Engineer: The target is a GAF domain-containing protein.

Target sequence: MRQFSSTEEKMEYLSNALHDSLEHYYWVGFYFPHEKEMLIGPSAGPPACAAIGYEGVCGAAFKSGKSVIVANVDEFPGHIACDPNSKSEIVVPLKNSNGNVIALLDVDSDRLGAFSESDAVFLEKLVNEISV

Starting binder sequence: SKKKKRKKLFKELKEMLDEELDEEERKIVKDVLNDFRKVQGLPPSEDKDPVKDAKKMIDKYEDSDYNPPGAAILTIYLLLELERAKKKKKKQ

Analyst: All structures and outcomes here are computed predictions, not measurements.

Engineer: The first trial changes the binder's lysine 5 to arginine and methionine 16 to isoleucine in helix 1, and proline 69 to isoleucine in helix 4. What happens?

Analyst: It underperforms the starting design in silico, so that remains the reference. Arg5 keeps the salt bridge to target Asp20, and position 16 still lacks a steady contact. Ile69 trades the target's His24 for Tyr25. These small shifts don't explain the decline.

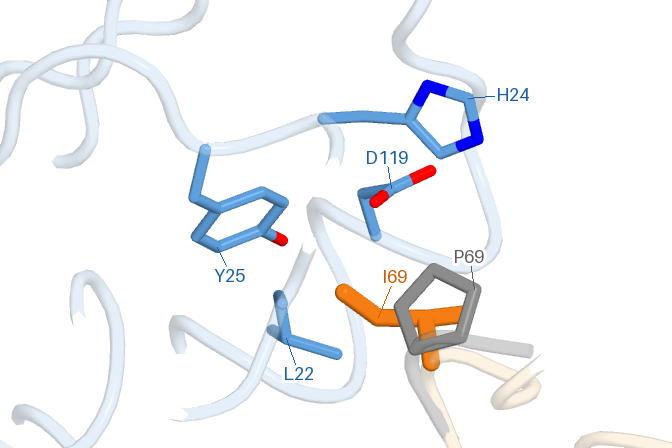
Binder proline 69 to isoleucine near target Leu22, His24 and Tyr25, with the old side chain gray, the new one orange and target residues blue. These views use one predicted model apiece and draw its polar contacts as dashes; the text goes by what most predictions agree on, which may be fewer bonds.

Engineer: What about lysine 2 to arginine and arginine 6 to aspartate, in helix 1?

Analyst: The pair underperforms badly in silico. Lys2 hydrogen-bonds to the target backbone at His19, Leu22 and Tyr25; arginine loses all three, though it pairs with Glu23. Asp6 gives up arginine's bonds to target Ser21 and Glu23. This acidic patch probably favors precisely placed positive groups.

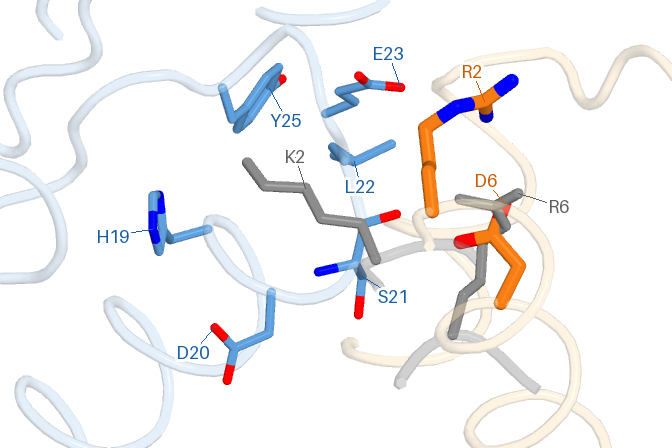
Binder lysine 2 to arginine and arginine 6 to aspartate, beside target residues His19 through Glu23 and Tyr25.

Engineer: And methionine 16 to glutamate, with isoleucine 76 to valine in helix 4?

Analyst: This outperforms the reference in silico and replaces it. Glu16 gains a hydrogen bond to the backbone of target Met1. Val76 keeps target Leu126 but exchanges Ala17 and Leu18 for Tyr13 and Leu14, while binder Glu12 gains a bond to Tyr13. The smaller side chain may seat the helix better, though neither substitution is isolated.

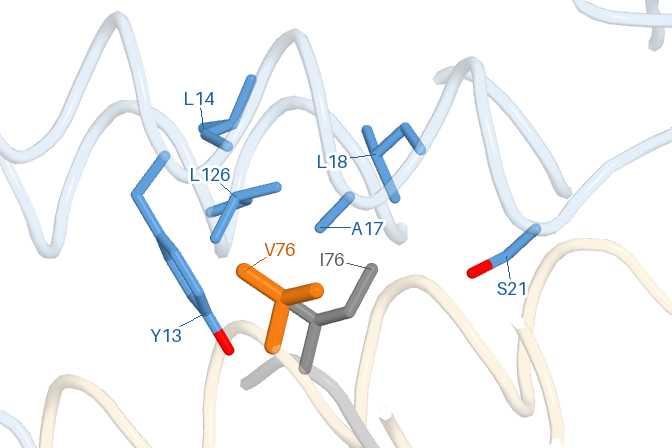
Binder isoleucine 76 to valine among target Tyr13, Leu14, Ala17, Leu18 and Leu126.

Engineer: How do glutamate 16 to tyrosine, valine 39 to phenylalanine in helix 2, and lysine 87 to leucine in helix 4 fare?

Analyst: In silico, they underperform. Tyr16 loses target Met1, and Leu87 cannot make lysine's hydrogen bond to the target's Phe4 backbone. Phe39 reaches beyond target Phe122 to Ser118 and Val121, but binder Phe36 loses Phe122, so the ring may crowd its neighbor.

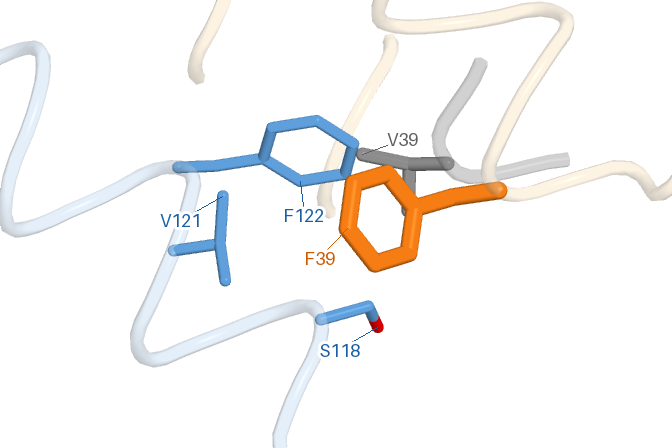
Binder valine 39 to phenylalanine beside target Ser118, Val121 and Phe122.

Engineer: Suppose we change valine 39 to arginine and, in helix 4, tyrosine 77 to leucine and glutamate 81 to tyrosine?

Analyst: That also underperforms in silico. Arg39 puts a charge against the target's nonpolar Val121 and Phe122, plausibly a poor match. Leu77 keeps target Lys125 and Leu126 but loses Glu129. Tyr81 removes a negative charge beside Glu129, yet any benefit appears outweighed.

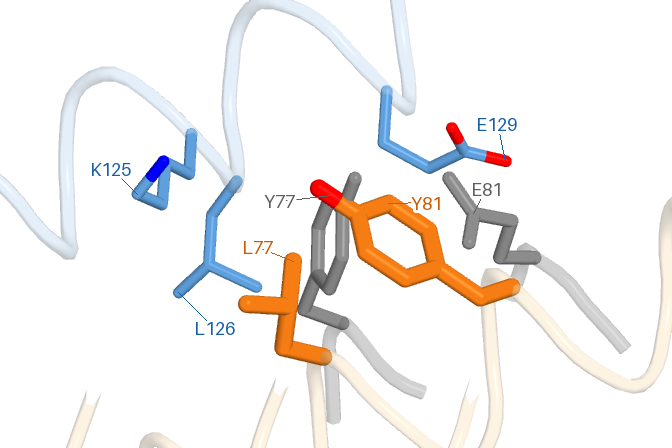
Binder tyrosine 77 to leucine and glutamate 81 to tyrosine, facing target Lys125, Leu126 and Glu129.

Engineer: In helix 1, what of lysine 3 to glutamine, arginine 6 to isoleucine and leucine 9 to valine?

Analyst: The reference outperforms this variant in silico. Position 3 has little contact either way, and Val9 gains packing against target Ala17. But Ile6 cannot hydrogen-bond to target Ser21, and binder Lys2 loses its bonds to His19 and Leu22. Arg6 may help hold Lys2 in place.

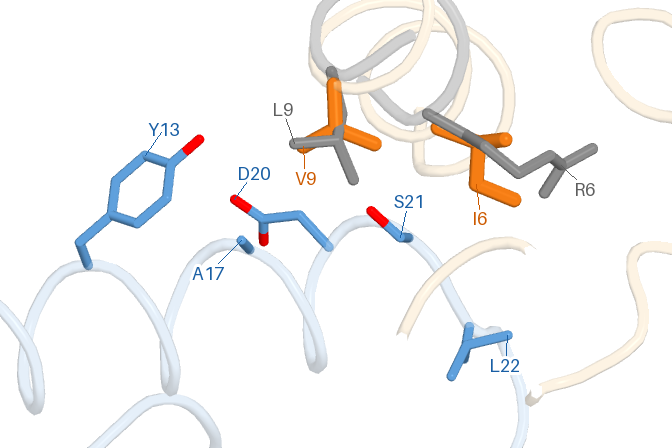
Binder arginine 6 to isoleucine and leucine 9 to valine near target Ala17, Asp20 and Ser21.

Engineer: What comes of aspartate 35 to arginine in helix 2, with alanine 72 to leucine in helix 4?

Analyst: The design underperforms in silico, and its pose changes. Asp35's salt bridge with target Lys125 gives way to two positive charges side by side. Position 72 moves from target Leu22 to Phe122. Either repulsion or leucine's bulk could displace the binder.

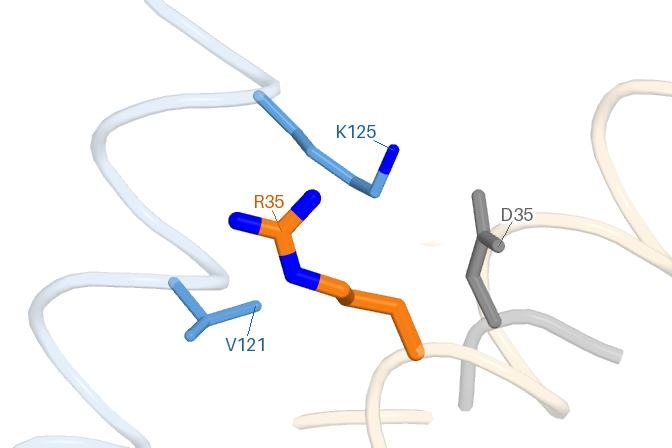
Binder aspartate 35 to arginine beside target Val121 and Lys125.

Engineer: And proline 69 to alanine, tyrosine 77 to valine and arginine 84 to glutamate, all in helix 4?

Analyst: They roughly match the reference in silico and aren't kept. Ala69 keeps target Tyr25 and trades His24 for Leu22, while Val77 retains only Leu126. Position 84 switches its salt bridge from target Glu129 to Lys10, suggesting that either charge can find a partner there.

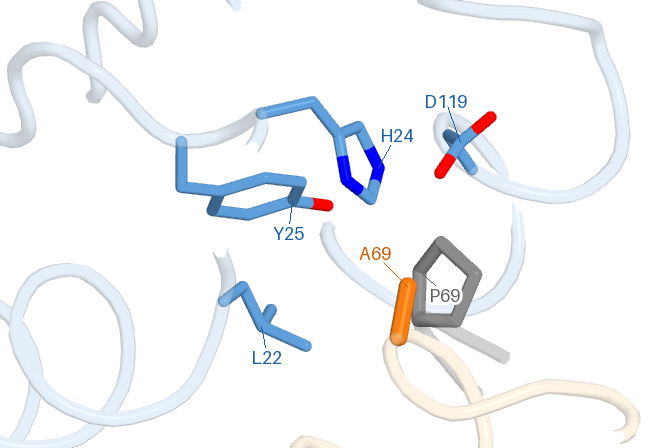
Binder proline 69 to alanine near target Leu22, His24 and Tyr25.

Engineer: In the same helix, how about leucine 74 to methionine and glutamate 81 to arginine?

Analyst: These outperform the reference in silico, and both carry forward. Met74 reaches target Phe122 and Lys125, where leucine has no steady contact. Arg81 turns a like-charge encounter with target Glu129 into a salt bridge. That reversal is a plausible cause, although the substitutions arrive together.

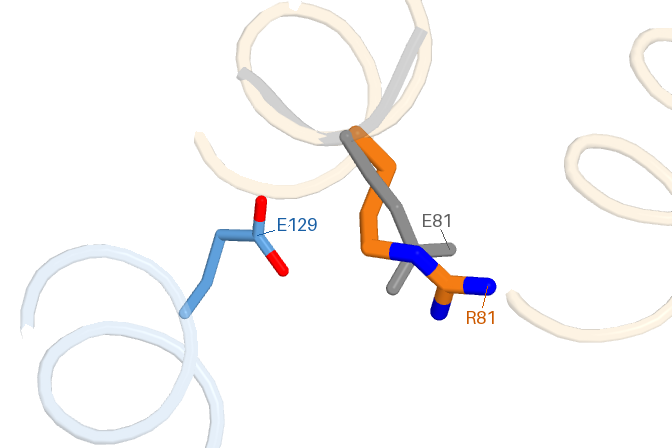
Binder glutamate 81 to arginine opposite target Glu129.

Engineer: What about lysine 5 to arginine, with glutamate 83 to lysine in helix 4?

Analyst: It underperforms by a wide margin in silico. Arg5 still pairs with target Asp20. Glu83, however, lies against target Met1, Gln3 and Phe4 and hydrogen-bonds to Phe4's backbone, and lysine loses all of that. Binder Glu12 and Glu16 also lose Arg2 and Met1, so the reversal probably releases the target's N-terminus.

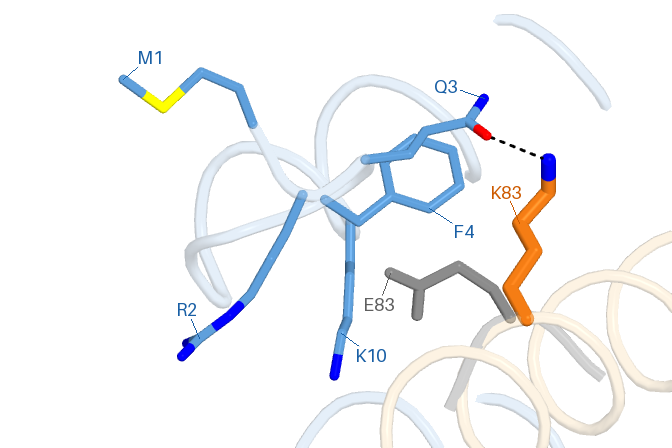
Binder glutamate 83 to lysine near target Met1, Arg2, Gln3 and Phe4.

Engineer: Take asparagine 67 to valine in a loop, with alanine 72 to valine and tyrosine 77 to valine. The result?

Analyst: The trio outperforms the reference in silico and takes its place. Position 67 only grazes target Leu22, before and after. Val72 adds target Ser21 to its Leu22 contact, and Val77 sheds Lys125 but keeps Leu126 and Glu129. Binder Arg84 gains a bond to Glu129's backbone. Compact side chains may improve the fit, but none earns individual credit.

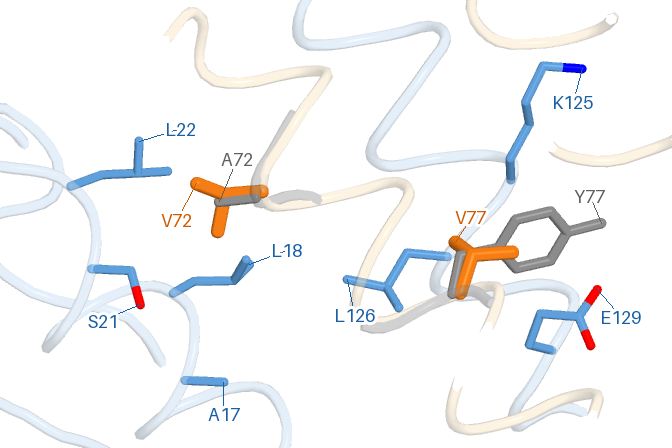
Binder tyrosine 77 to valine and alanine 72 to valine, with target Ser21, Leu22, Lys125, Leu126 and Glu129.

Engineer: And lysine 5 to arginine alongside proline 69 to leucine?

Analyst: In silico it underperforms severely, and the binder sits differently. Arg5 trades the salt bridge with target Asp20 for a backbone hydrogen bond. Leu69 loses proline's contacts with target Leu22 and Tyr25. That loop may prefer a small residue, but both bulky replacements come with Arg5, leaving the cause uncertain.

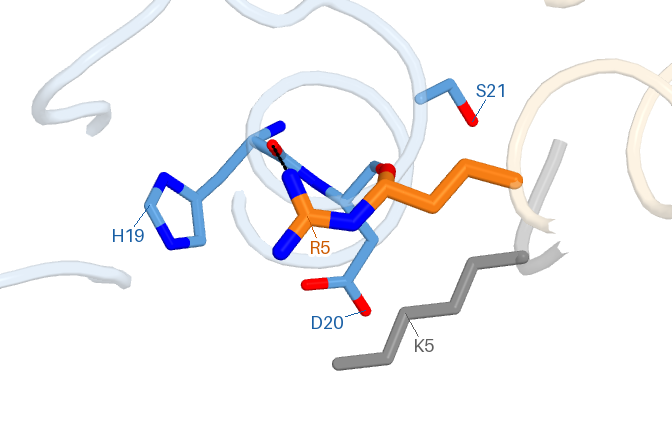
Binder lysine 5 to arginine beside target His19, Asp20 and Ser21.

Engineer: How do glutamate 16 to serine and methionine 74 to isoleucine compare?

Analyst: They are about level in silico, so the reference stays. Ser16 loses target Met1, and Ile74 keeps Phe122 but drops Lys125. Both lost contacts seem dispensable.

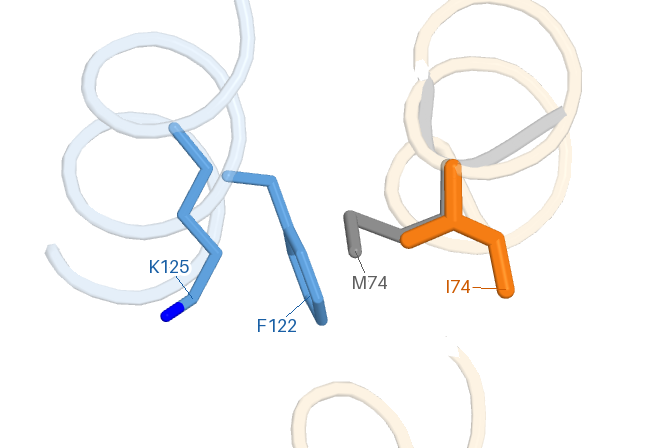
Binder methionine 74 to isoleucine near target Phe122 and Lys125.

Engineer: What of valine 39 to asparagine and methionine 74 to aspartate?

Analyst: Performance in silico is essentially unchanged, and neither is kept. Asn39 holds target Phe122 but loses Ser118 and Val121. Asp74 stays against Phe122 and forms a salt bridge with target Lys125, perhaps offsetting the lost packing.

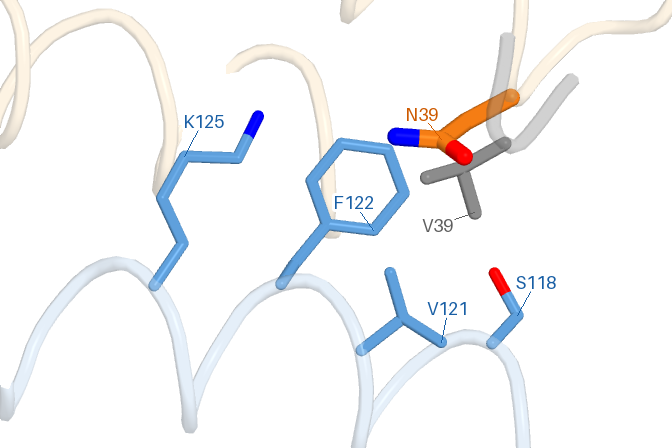
Binder valine 39 to asparagine beside target Ser118, Val121 and Phe122.

Engineer: Back in helix 1, what about lysine 2 to aspartate, arginine 6 to leucine and leucine 9 to asparagine?

Analyst: This underperforms drastically in silico, with no reliable placement on the target, so new contacts can't be read. Leu9 contributes little contact in the reference, but Lys2 and Arg6 both donate hydrogen bonds to the target backbone. Removing them and adding an acid near target Asp20 and Glu23 probably dismantles an anchor.

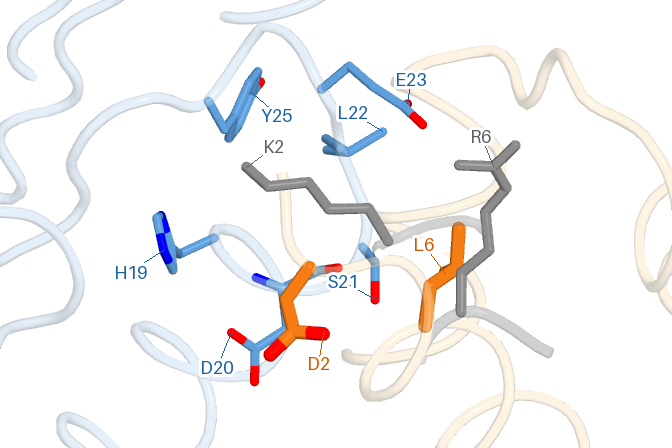
Binder lysine 2 to aspartate and arginine 6 to leucine, overlaid on the reference pose near target His19 through Glu23 and Tyr25.

Engineer: And methionine 74 to lysine with valine 77 to threonine?

Analyst: It roughly ties the reference in silico and isn't adopted. Lys74 loses target Phe122 and Lys125, and Thr77 only brushes Leu126 and Glu129. Position 74's tolerance suggests that the earlier gain owes more to Arg81 than to Met74.

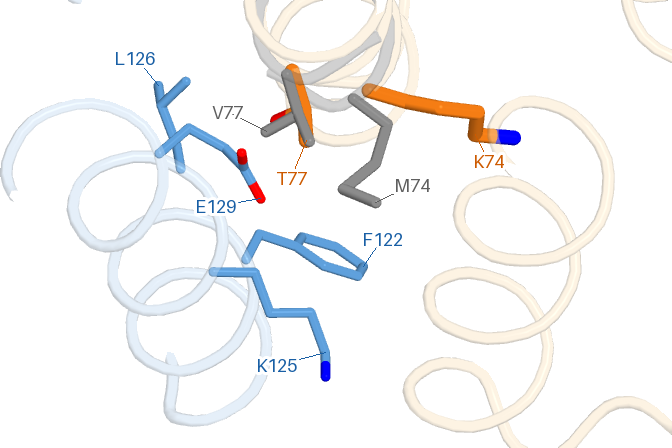
Binder valine 77 to threonine and methionine 74 to lysine, facing target Phe122, Lys125, Leu126 and Glu129.

Engineer: Which design is best overall?

Analyst: The reference carrying Glu16, Val67, Val72, Met74, Val76, Val77 and Arg81. It far outperforms the starting design in silico, with a confidently predicted interface.

Final binder sequence: SKKKKRKKLFKELKEELDEELDEEERKIVKDVLNDFRKVQGLPPSEDKDPVKDAKKMIDKYEDSDYVPPGAVIMTVVLLLRLERAKKKKKKQ

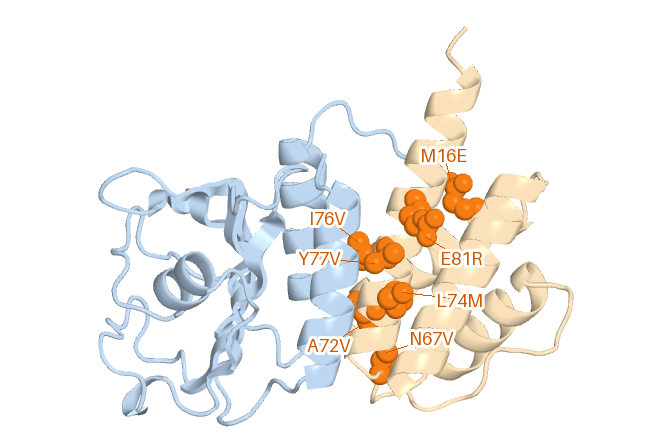
The final complex, with the target pale blue, the binder pale orange and side chains that differ from the start as orange spheres.

Engineer: What does this target want from a binder?

Analyst: The predictions favor a nonpolar core with charged anchors around it, though these lessons come from combined substitutions. In the core, binder Val72, Ile73, Val76, Val77 and Leu80 cover target residues including Phe4, Tyr13, Leu14, Leu22, Phe122 and Leu126, with Phe36 also against Phe122 and Pro69 on the Leu22 loop.

At the edges, they favor binder Lys2, Lys5 and Arg6 along the target's His19 to Tyr25 stretch, Asp35 opposite Lys125, Arg81 opposite Glu129, and Glu83 and Lys87 at the Phe4 backbone. Binder positions 16, 74 and 84 look more forgiving.

They disfavor replacing binder Lys2 or Arg6, reversing the charge at 35 or 83, and putting bulky residues at 39, 69 or 72. Even arginine at 5 appears only in designs that underperform in silico.